Q: The target is a STAS domain-containing protein from Streptomyces: MTTSPDAEPHAASPSPGPRRTVRLALTGDLDHDTCGDLLRQVRLALREHEGAEELRLDCGELGAVDSMGLSTLLQIHREACRDGIGFRLDDIGPVLKRLLDLTGTYEHLHASQGPTTAADGQHP

The starting antibody Fv, numbered sequentially along each chain, is: VH: EVKLDETGGGLVQPGRPMKLSCVASGFTFSRHNINWVRQSPEKGLEWVAQIYNPGLFYETYYSDSVKGRFTISRDDSKSSVYLQMNNLRAEDMGIYYCTSKGVSNFYWGQGTLVTVSA VL: DVVMTQTPLSLPVSLGDQASISCRSSQSLDEDDVEIELHWYLQKPGQSPKLLIYKVSNRASGVPDRFSGSGSGTDFTLKISRVEAEDLGVYFCSQDSETTQTFGGGTKLEIK

The two are predicted to dock like this:
């Protein structure tokens, strides 16, 4: 049992979403110092939510993402999809969106969502 | 209720092709990764091929014993997976199972028998 | 490349006995903070294999609590606390990676 959230500034505890969706809010920077802890937290969250069909990472409070951070997002996506769990990033800010576009990884990370964009149901 | 239903097995001469099919129901097929596993008295259970879901870009992997001869494919609109087997050999003989792997639910079909005989 | 070796090949028991089946991998399956993809199946005569235990120690749905799995590194064990007639058959372990699966050779649980 974790005793202090202050020791892990890069992600908050997983929160219950709709049945069969796991959500994790990302906070702080995602880099070589924090990526291992995030990966560990995601693995634990998916283990504790047996029957999960989707993992969503909320990026609204996410700071800077370096190449190790991007690699970690790619790894999380791969592990979720390998287990039959869909993956998406929510609340992507303009800086992260630009990084994903420049590296060509936005579509890659959302491949489990099919051809429909993240704006599903908002604008017909 | 989950179901995986393999068809297409039978008797085939060495060097000839055969195509196996597997139709799935009772679960979200497009999230699952699908494998073919075969069973023979001599080798027991032997993994043959795997195809990932669209989130992993339908990536495919093959055991060394079948590379270049077998092709796995899937059609998610029909909840189906296929195994095209070319240049069949005696060592390919066995019961072929379609398997579906999720987080905690690993499903196996009933199997379809492939007999390779001169 | 991982080879899975099961022992014993045949395990004769009396009903009510405890049974223990071993599965050994040719290389360590341990990974930091990653659950080991080591699984156990039972194949009853005339049936396809069915999952008993996934990721070393987790019982699949509907599997009685007399079945338990344990292990780490290269050594993994399936235990049956009190064997019942419905438990007879061939037990297989498997190790799954991103690109391959490898099965053990099987252990036949049979009446003495």
């Amino acid at each position: 049992m974790t005793t202090s959230p202050d020791a892990e500034p890069h992600a908050a505890s997983p929160s219950p979403g709709p049945r069969r969706t796991v959500r994790l809010a990302l906070t702080g920077d995602l880099d070589h110092d924090t990526c291992g802890d995030l990966l560990r937290q995601v693995r634990l969250a998916l283990r504790e939510h047996e029957g999960a069909e989707e993992l969503r990472l909320d990026c609204g409070e996410l700071g800077a993402v370096d190449s190790m951070g991007l690699s970690t997002l790619l790894q999380i996506h791969r592990e979720a999809c390998r287990d039959g769990i869909g993956f998406r990033l929510d609340d992507i800010g303009p800086v992260l969106k630009r990084l994903l576009d420049l590296t060509g990884t936005y579509e890659h990370l959302h491949a489990s969502q099919g051809p429909t964009t993240a704006a599903d149901g908002q604008h017909p | 209720e989950v179901k995986l239903d393999e068809t297409g097995g039978g008797l085939v001469q060495p060097g000839r092709p055969m195509k196996l099919s597997c139709v799935a129901s009772g679960f979200t097929f497009s999230r699952h990764n699908i494998n073919w596993v075969r069973q023979s008295p001599e080798k027991g259970l032997e993994w043959v091929a795997q195809i990932y879901n669209p989130g992993l870009f339908y990536e495919t992997y093959y055991s060394d014993s079948v590379k270049g001869r077998f092709t796995i494919s899937r059609d998610d609109s029909k909840s189906s997976v296929y195994l095209q087997m070319n240049n069949l050999r005696a060592e390919d003989m066995g019961i072929y199972y379609c398997t579906s792997k999720g987080v905690s639910n690993f499903y196996w079909g009933q199997g379809t028998l492939v007999t390779v005989s001169a | 490349d991982v080879v899975m070796t099961q022992t014993p090949l045949s395990l004769p028991v009396s009903l009510g006995d405890q049974a223990s089946i071993s599965c050994r991998s040719s290389q360590s399956l341990d990974e930091d903070d990653v659950e080991i993809e080591l699984h156990w199946y039972l194949q009853k005569p005339g049936q396809s294999p069915k999952l008993l235990i996934y990721k070393v120690s987790n019982r699949a749905s509907g599997v009685p609590d007399r079945f338990s799995g344990s292990g780490s590194g290269t050594d993994f064990t399936l235990k049956i606390s009190r064997v019942e007639a419905e438990d007879l058959g061939v037990y297989f372990c498997s190790q799954d990676s991103e690109t391959t699966q490898t099965f053990g050779g099987g252990t036949k649980l049979e009446i003495k």

A: All structures and outcomes here are computed, not measured.

Q: The first round is VH R31N. In CDR-H1, Arg31 rests against target Gly84 and Gly86 and hydrogen-bonds to the Ser112 backbone. What happens to binding?

A: It probably improves, making this the current lead. The pose shifts: Asn31 bonds to the target's Glu53 backbone while staying against Gly84, and VH Thr28 also reaches Glu53. A compact amide may fit these loops better.

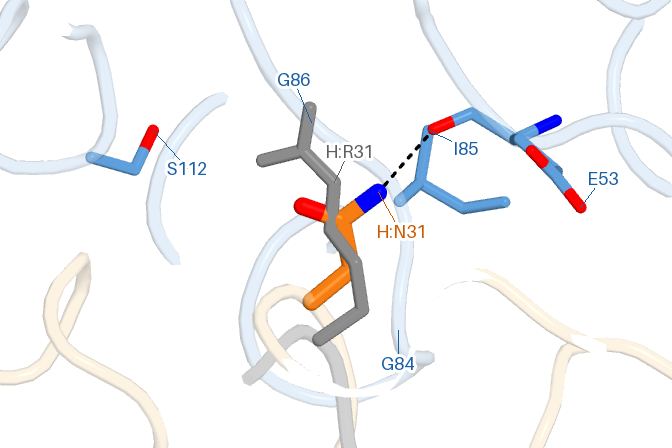
VH R31N near target Glu53, Gly84 and Ser112, with the old side chain gray, the new one orange and target residues blue. Only one of the repeated predictions is pictured each time, with dashes for its possible hydrogen bonds; the description keeps to bonds found in a majority of the models.

Q: Next is VH V103F + VL K55Y. Val103 in CDR-H3 contacts target Leu46, Arg47, Asp83 and Ile85; Lys55 forms a salt bridge with Asp83. How does this stack up against the current lead?

A: Behind it, by prediction. Phe103 touches the same residues, but Tyr55 offers Asp83 only a hydrogen bond, and VL Glu35 loses its bridge to target Arg43. Lost charge pairing may be the cost.

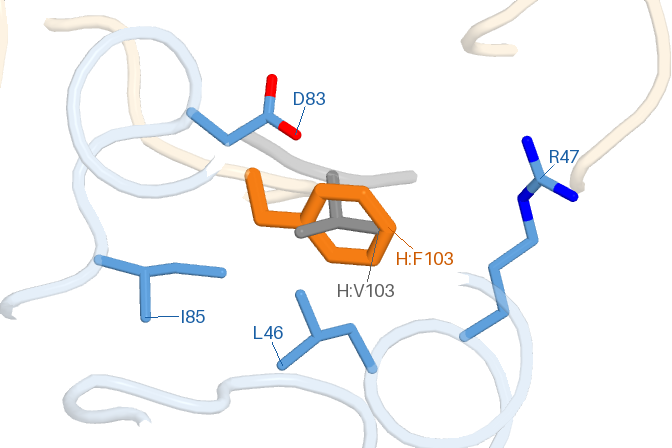
VH V103F with target Leu46, Arg47, Asp83 and Ile85.

Q: In VH T28S + N53F, Thr28 hydrogen-bonds to target Glu53, and Asn53 in CDR-H2 to the target's Cys81 backbone. Gain or loss?

A: Seemingly a large loss. The complex cannot be modelled with confidence, so new contacts are unknown. Phenylalanine may crowd Cys81, though either replacement could be responsible.

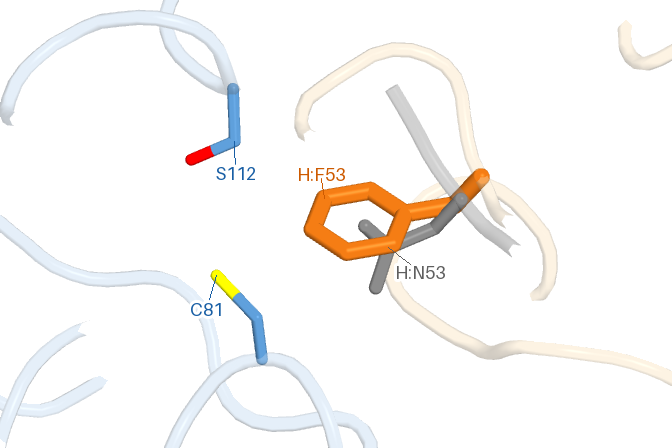
VH N53F laid onto the earlier pose, with target Cys81 and Ser112.

Q: Suppose VH P54K + G102H were introduced. Pro54 grazes target Ala111, and Gly102 grazes Asp83. What would happen?

A: Binding would likely improve, and both are carried forward. Lys54 bonds to the target's Gln113 backbone. His102 bonds to the Glu50 and Ala52 backbones and lies against Gly51 and Gly84. Both plausibly help by reaching exposed loop backbone.

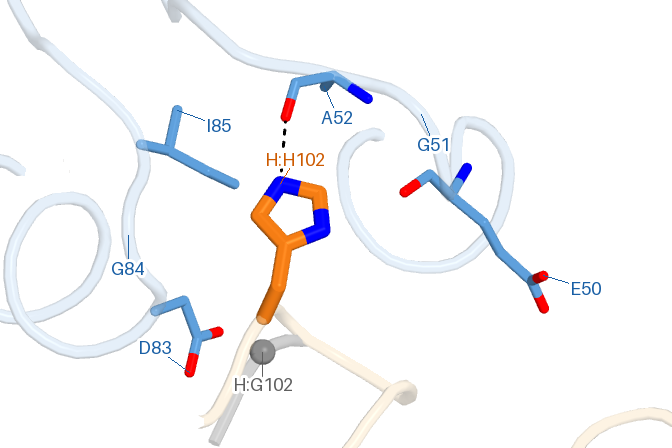
VH G102H with target Glu50, Gly51, Ala52 and Gly84.

Q: Take VH Y52H + VL S97D. Tyr52 brushes target Arg82, and Ser97 hydrogen-bonds to it through the backbone. Better or worse?

A: Worse; predicted binding drops. Neither new residue holds a steady contact, and VH Asn33 loses its bonds to the target's Cys81 and Arg82 backbones. The pair may unsettle this patch.

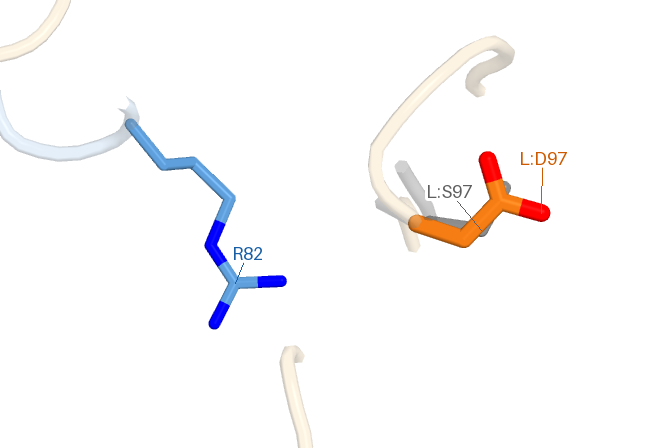
VL S97D with target Arg82.

Q: VH N53I alone replaces the asparagine bonded to the target's Cys81 backbone. What is the net effect?

A: A large predicted loss. Ile53 sits against Cys81 and Gly84, the pose shifts, and VH Asn31 loses its hold on target Glu53 and Gly84. As phenylalanine hinted, this spot seems to reject bulky hydrophobic groups.

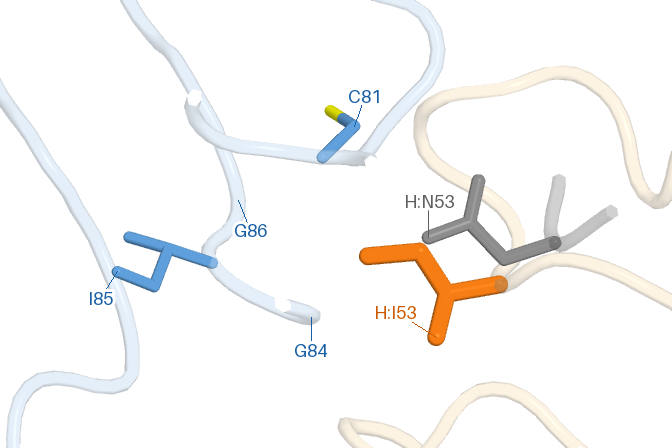
VH N53I with target Cys81, Gly84, Ile85 and Gly86.

Q: What happens with VH N31R + F57G? Asn31 touches target Glu53 and Gly84; Phe57 leans on His108 and Ala111.

A: Binding probably deteriorates sharply. Arg31 bonds to the Glu53 and Ser112 backbones, but Gly57 has no lasting contact, and VH Lys54 and Gly55 lose their hydrogen bonds as the pose shifts. Removing the ring may unseat CDR-H2, though Arg31 also fared worse earlier.

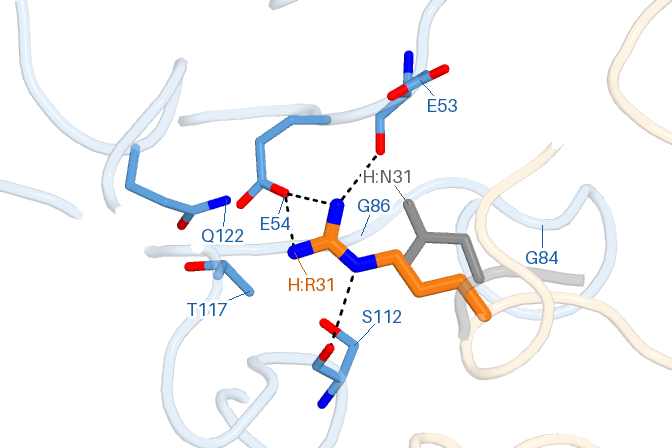
VH N31R with target Glu53, Gly84, Gly86 and Ser112.

Q: How does VH Y52W compare with the current lead, whose Tyr52 only skims target Arg82?

A: Far behind it, as modelled. Trp52 finds no stable contact, and VH Asn33 again loses both backbone bonds. Since that also happened with histidine here, tyrosine may support its neighbors' positions despite touching little itself.

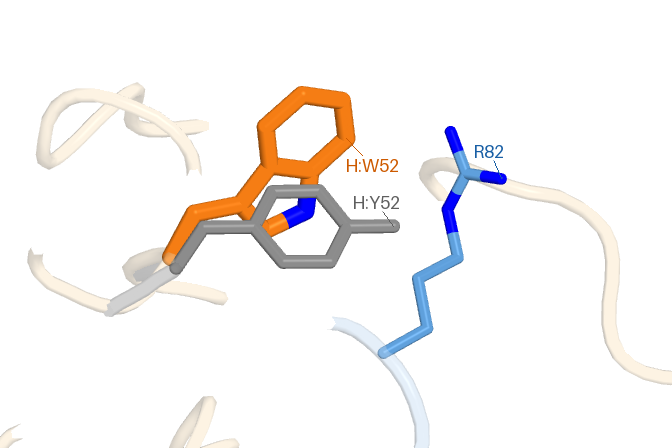
VH Y52W with target Arg82.

Q: In VH F27V + VL E98D, Phe27 lightly touches target Glu53, and Glu98 lies against Arg82. Gain or loss?

A: Seemingly a wash, so the current lead stays. Val27 loses that touch, while Asp98 adds a salt bridge with Arg82. The effects may be small or may cancel.

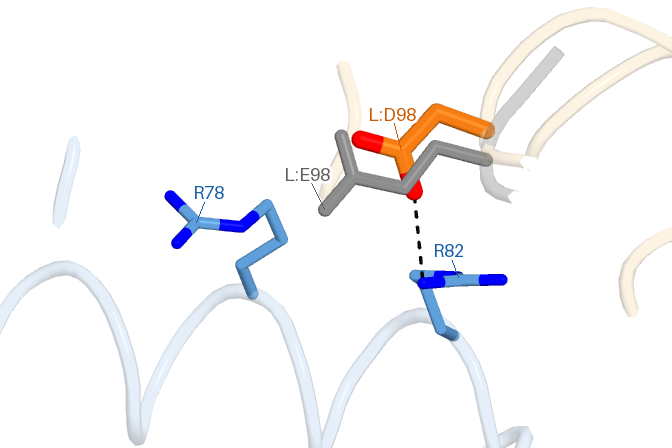
VL E98D with target Arg78 and Arg82.

Q: Suppose we introduce VH Y58F + H102F. Tyr58 contacts target His123; His102 bonds to the Glu50 and Ala52 backbones and touches Gly51 and Gly84.

A: Binding would probably weaken. Phe58 loses its contact. Phe102 still covers both glycines, but its ring cannot hydrogen-bond, suggesting that filling the space is not enough. Either replacement may contribute.

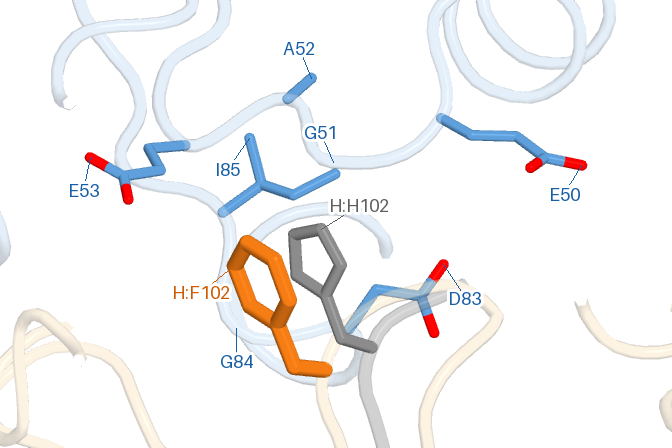
VH H102F with target Glu50, Gly51, Ala52 and Gly84.

Q: Now VH N53S + K101R. Asn53 bonds to the target's Cys81 backbone, and Lys101 sits near the like-charged Arg82. Better or worse?

A: Better; predicted binding improves, and this becomes the current lead. Ser53 just grazes Cys81. Arg101 remains near Arg82 but forms a salt bridge with Asp83, and VL Glu37 pairs with Arg82. These charge pairs may explain the gain. Position 53's hydrogen bond appears dispensable, so size may matter more there.

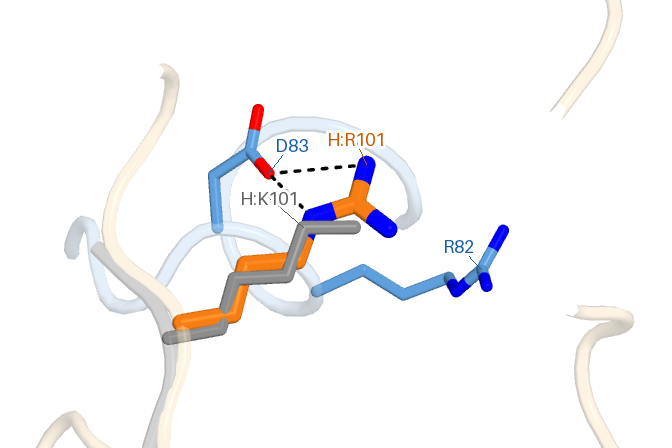
VH K101R with target Arg82 and Asp83.

Q: What is the net effect of VH H32F + H102R? His32 touches target Gly84; His102 now touches Gly51 and bonds to the Ala52 backbone.

A: No net effect is predicted, and neither is kept. Phe32 loses its contact, while Arg102 bonds to both the Gly51 and Ala52 backbones, apparently filling histidine's role.

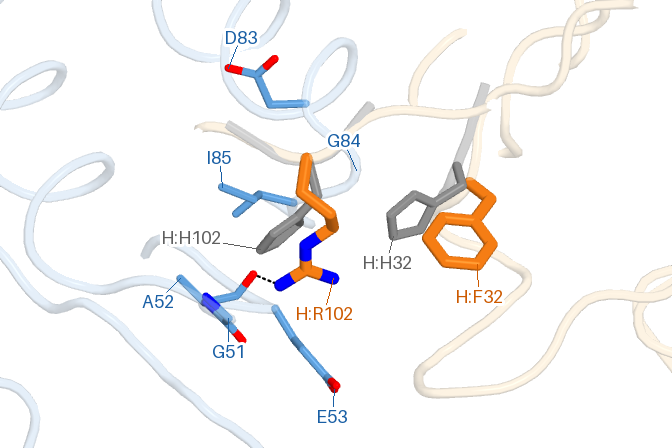
VH H32F + H102R with target Gly51, Ala52 and Gly84.

Q: And VH H102R alone, replacing that same histidine beside target Gly51 and Ala52?

A: Binding probably stays level, so histidine remains. This time Arg102 forms a salt bridge with target Glu53. Either polar side chain seems able to engage this loop.

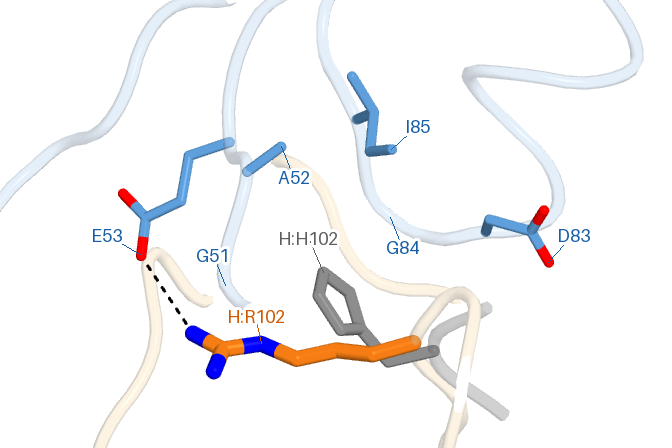
VH H102R with target Gly51, Ala52 and Glu53.

Q: How does VH F57W stack up, given that Phe57 rests on target His108 and Ala111?

A: Roughly level in the prediction, and it is not kept. Trp57 retains both contacts and adds target His77. Phenylalanine may already cover the useful surface.

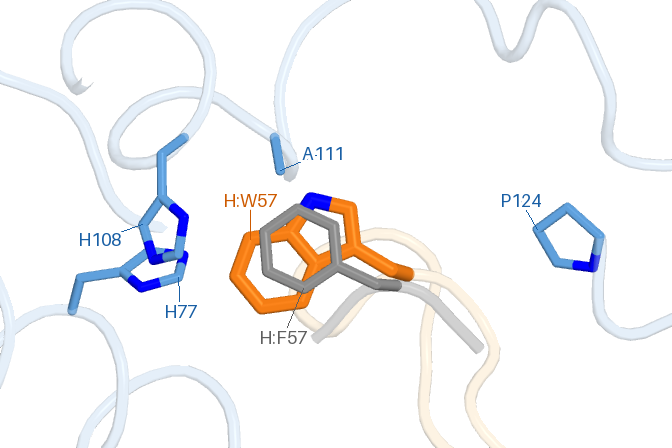
VH F57W with target His77, His108 and Ala111.

Q: Consider VH L56V + VL Y54S. Leu56 nestles against target Arg78, Cys81 and Arg82; the framework residue Tyr54 brushes Arg47. Gain or loss?

A: Seemingly a loss. Val56 reaches only Cys81, Ser54 has no steady contact, and VH Asn33 loses its bond to Arg82. Valine may be too short to span this helix face, though its effect is not isolated.

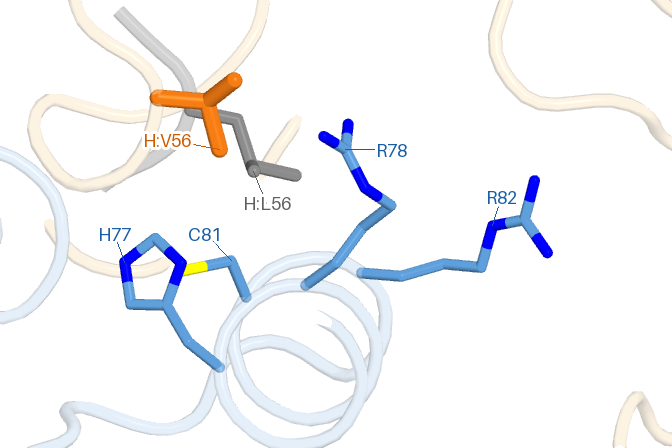
VH L56V with target Arg78, Cys81 and Arg82.

Q: Suppose VH N31S replaced the asparagine that bonds to the target's Glu53 backbone and touches Gly84.

A: Binding would probably weaken. Ser31 gives up both contacts and touches Gly51 instead. Serine seems too short to link the two loops, and arginine longer than suits them.

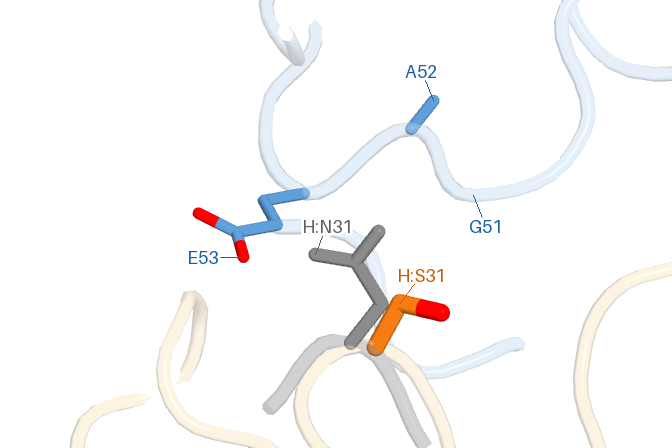
VH N31S, with the old binder laid onto the new pose, near target Gly51, Ala52 and Glu53.

Q: Which design is best overall?

A: The one carrying VH R31N + N53S + P54K + K101R + G102H, predicted to bind far better than the start, with a confidently modelled interface: VH: EVKLDETGGGLVQPGRPMKLSCVASGFTFSNHNINWVRQSPEKGLEWVAQIYSKGLFYETYYSDSVKGRFTISRDDSKSSVYLQMNNLRAEDMGIYYCTSRHVSNFYWGQGTLVTVSA VL: DVVMTQTPLSLPVSLGDQASISCRSSQSLDEDDVEIELHWYLQKPGQSPKLLIYKVSNRASGVPDRFSGSGSGTDFTLKISRVEAEDLGVYFCSQDSETTQTFGGGTKLEIK

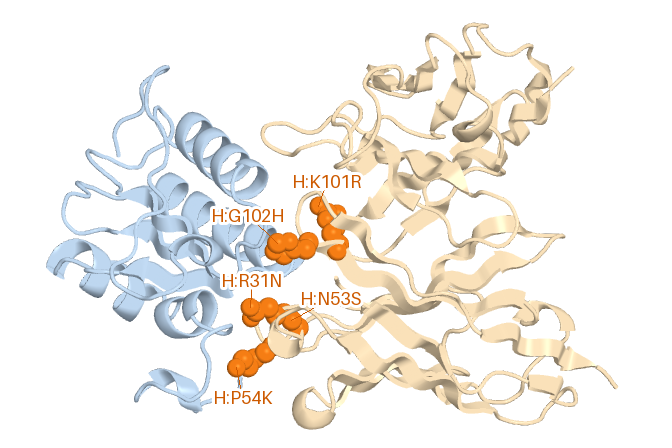
The final complex, with the target pale blue, the binder pale orange and the changed side chains as orange spheres.

Q: What does this target want from a binder?

A: The predictions favor polar side chains against its loops: asparagine at VH 31, and histidine or arginine at VH 102, around target Gly51 to Glu53 and Gly84. Against its helices they favor leucine at VH 56 and an aromatic ring at VH 57. VH Tyr52 seems to help Asn33 hold the target's Cys81 and Arg82 backbones.

Charge pairing completes the modelled interface: VH Arg101 meets target Asp83, while VL Glu35, Glu37 and Glu98 meet the target's arginines. Arg101 and Lys54 in VH each arrived with another replacement, so their individual value is uncertain.

The predictions argue against bulky hydrophobic residues at VH 53, replacing VH Tyr52, shortening VH Asn31 and, more tentatively, trimming VH 56 or 57 or putting a nonpolar ring at VH 102.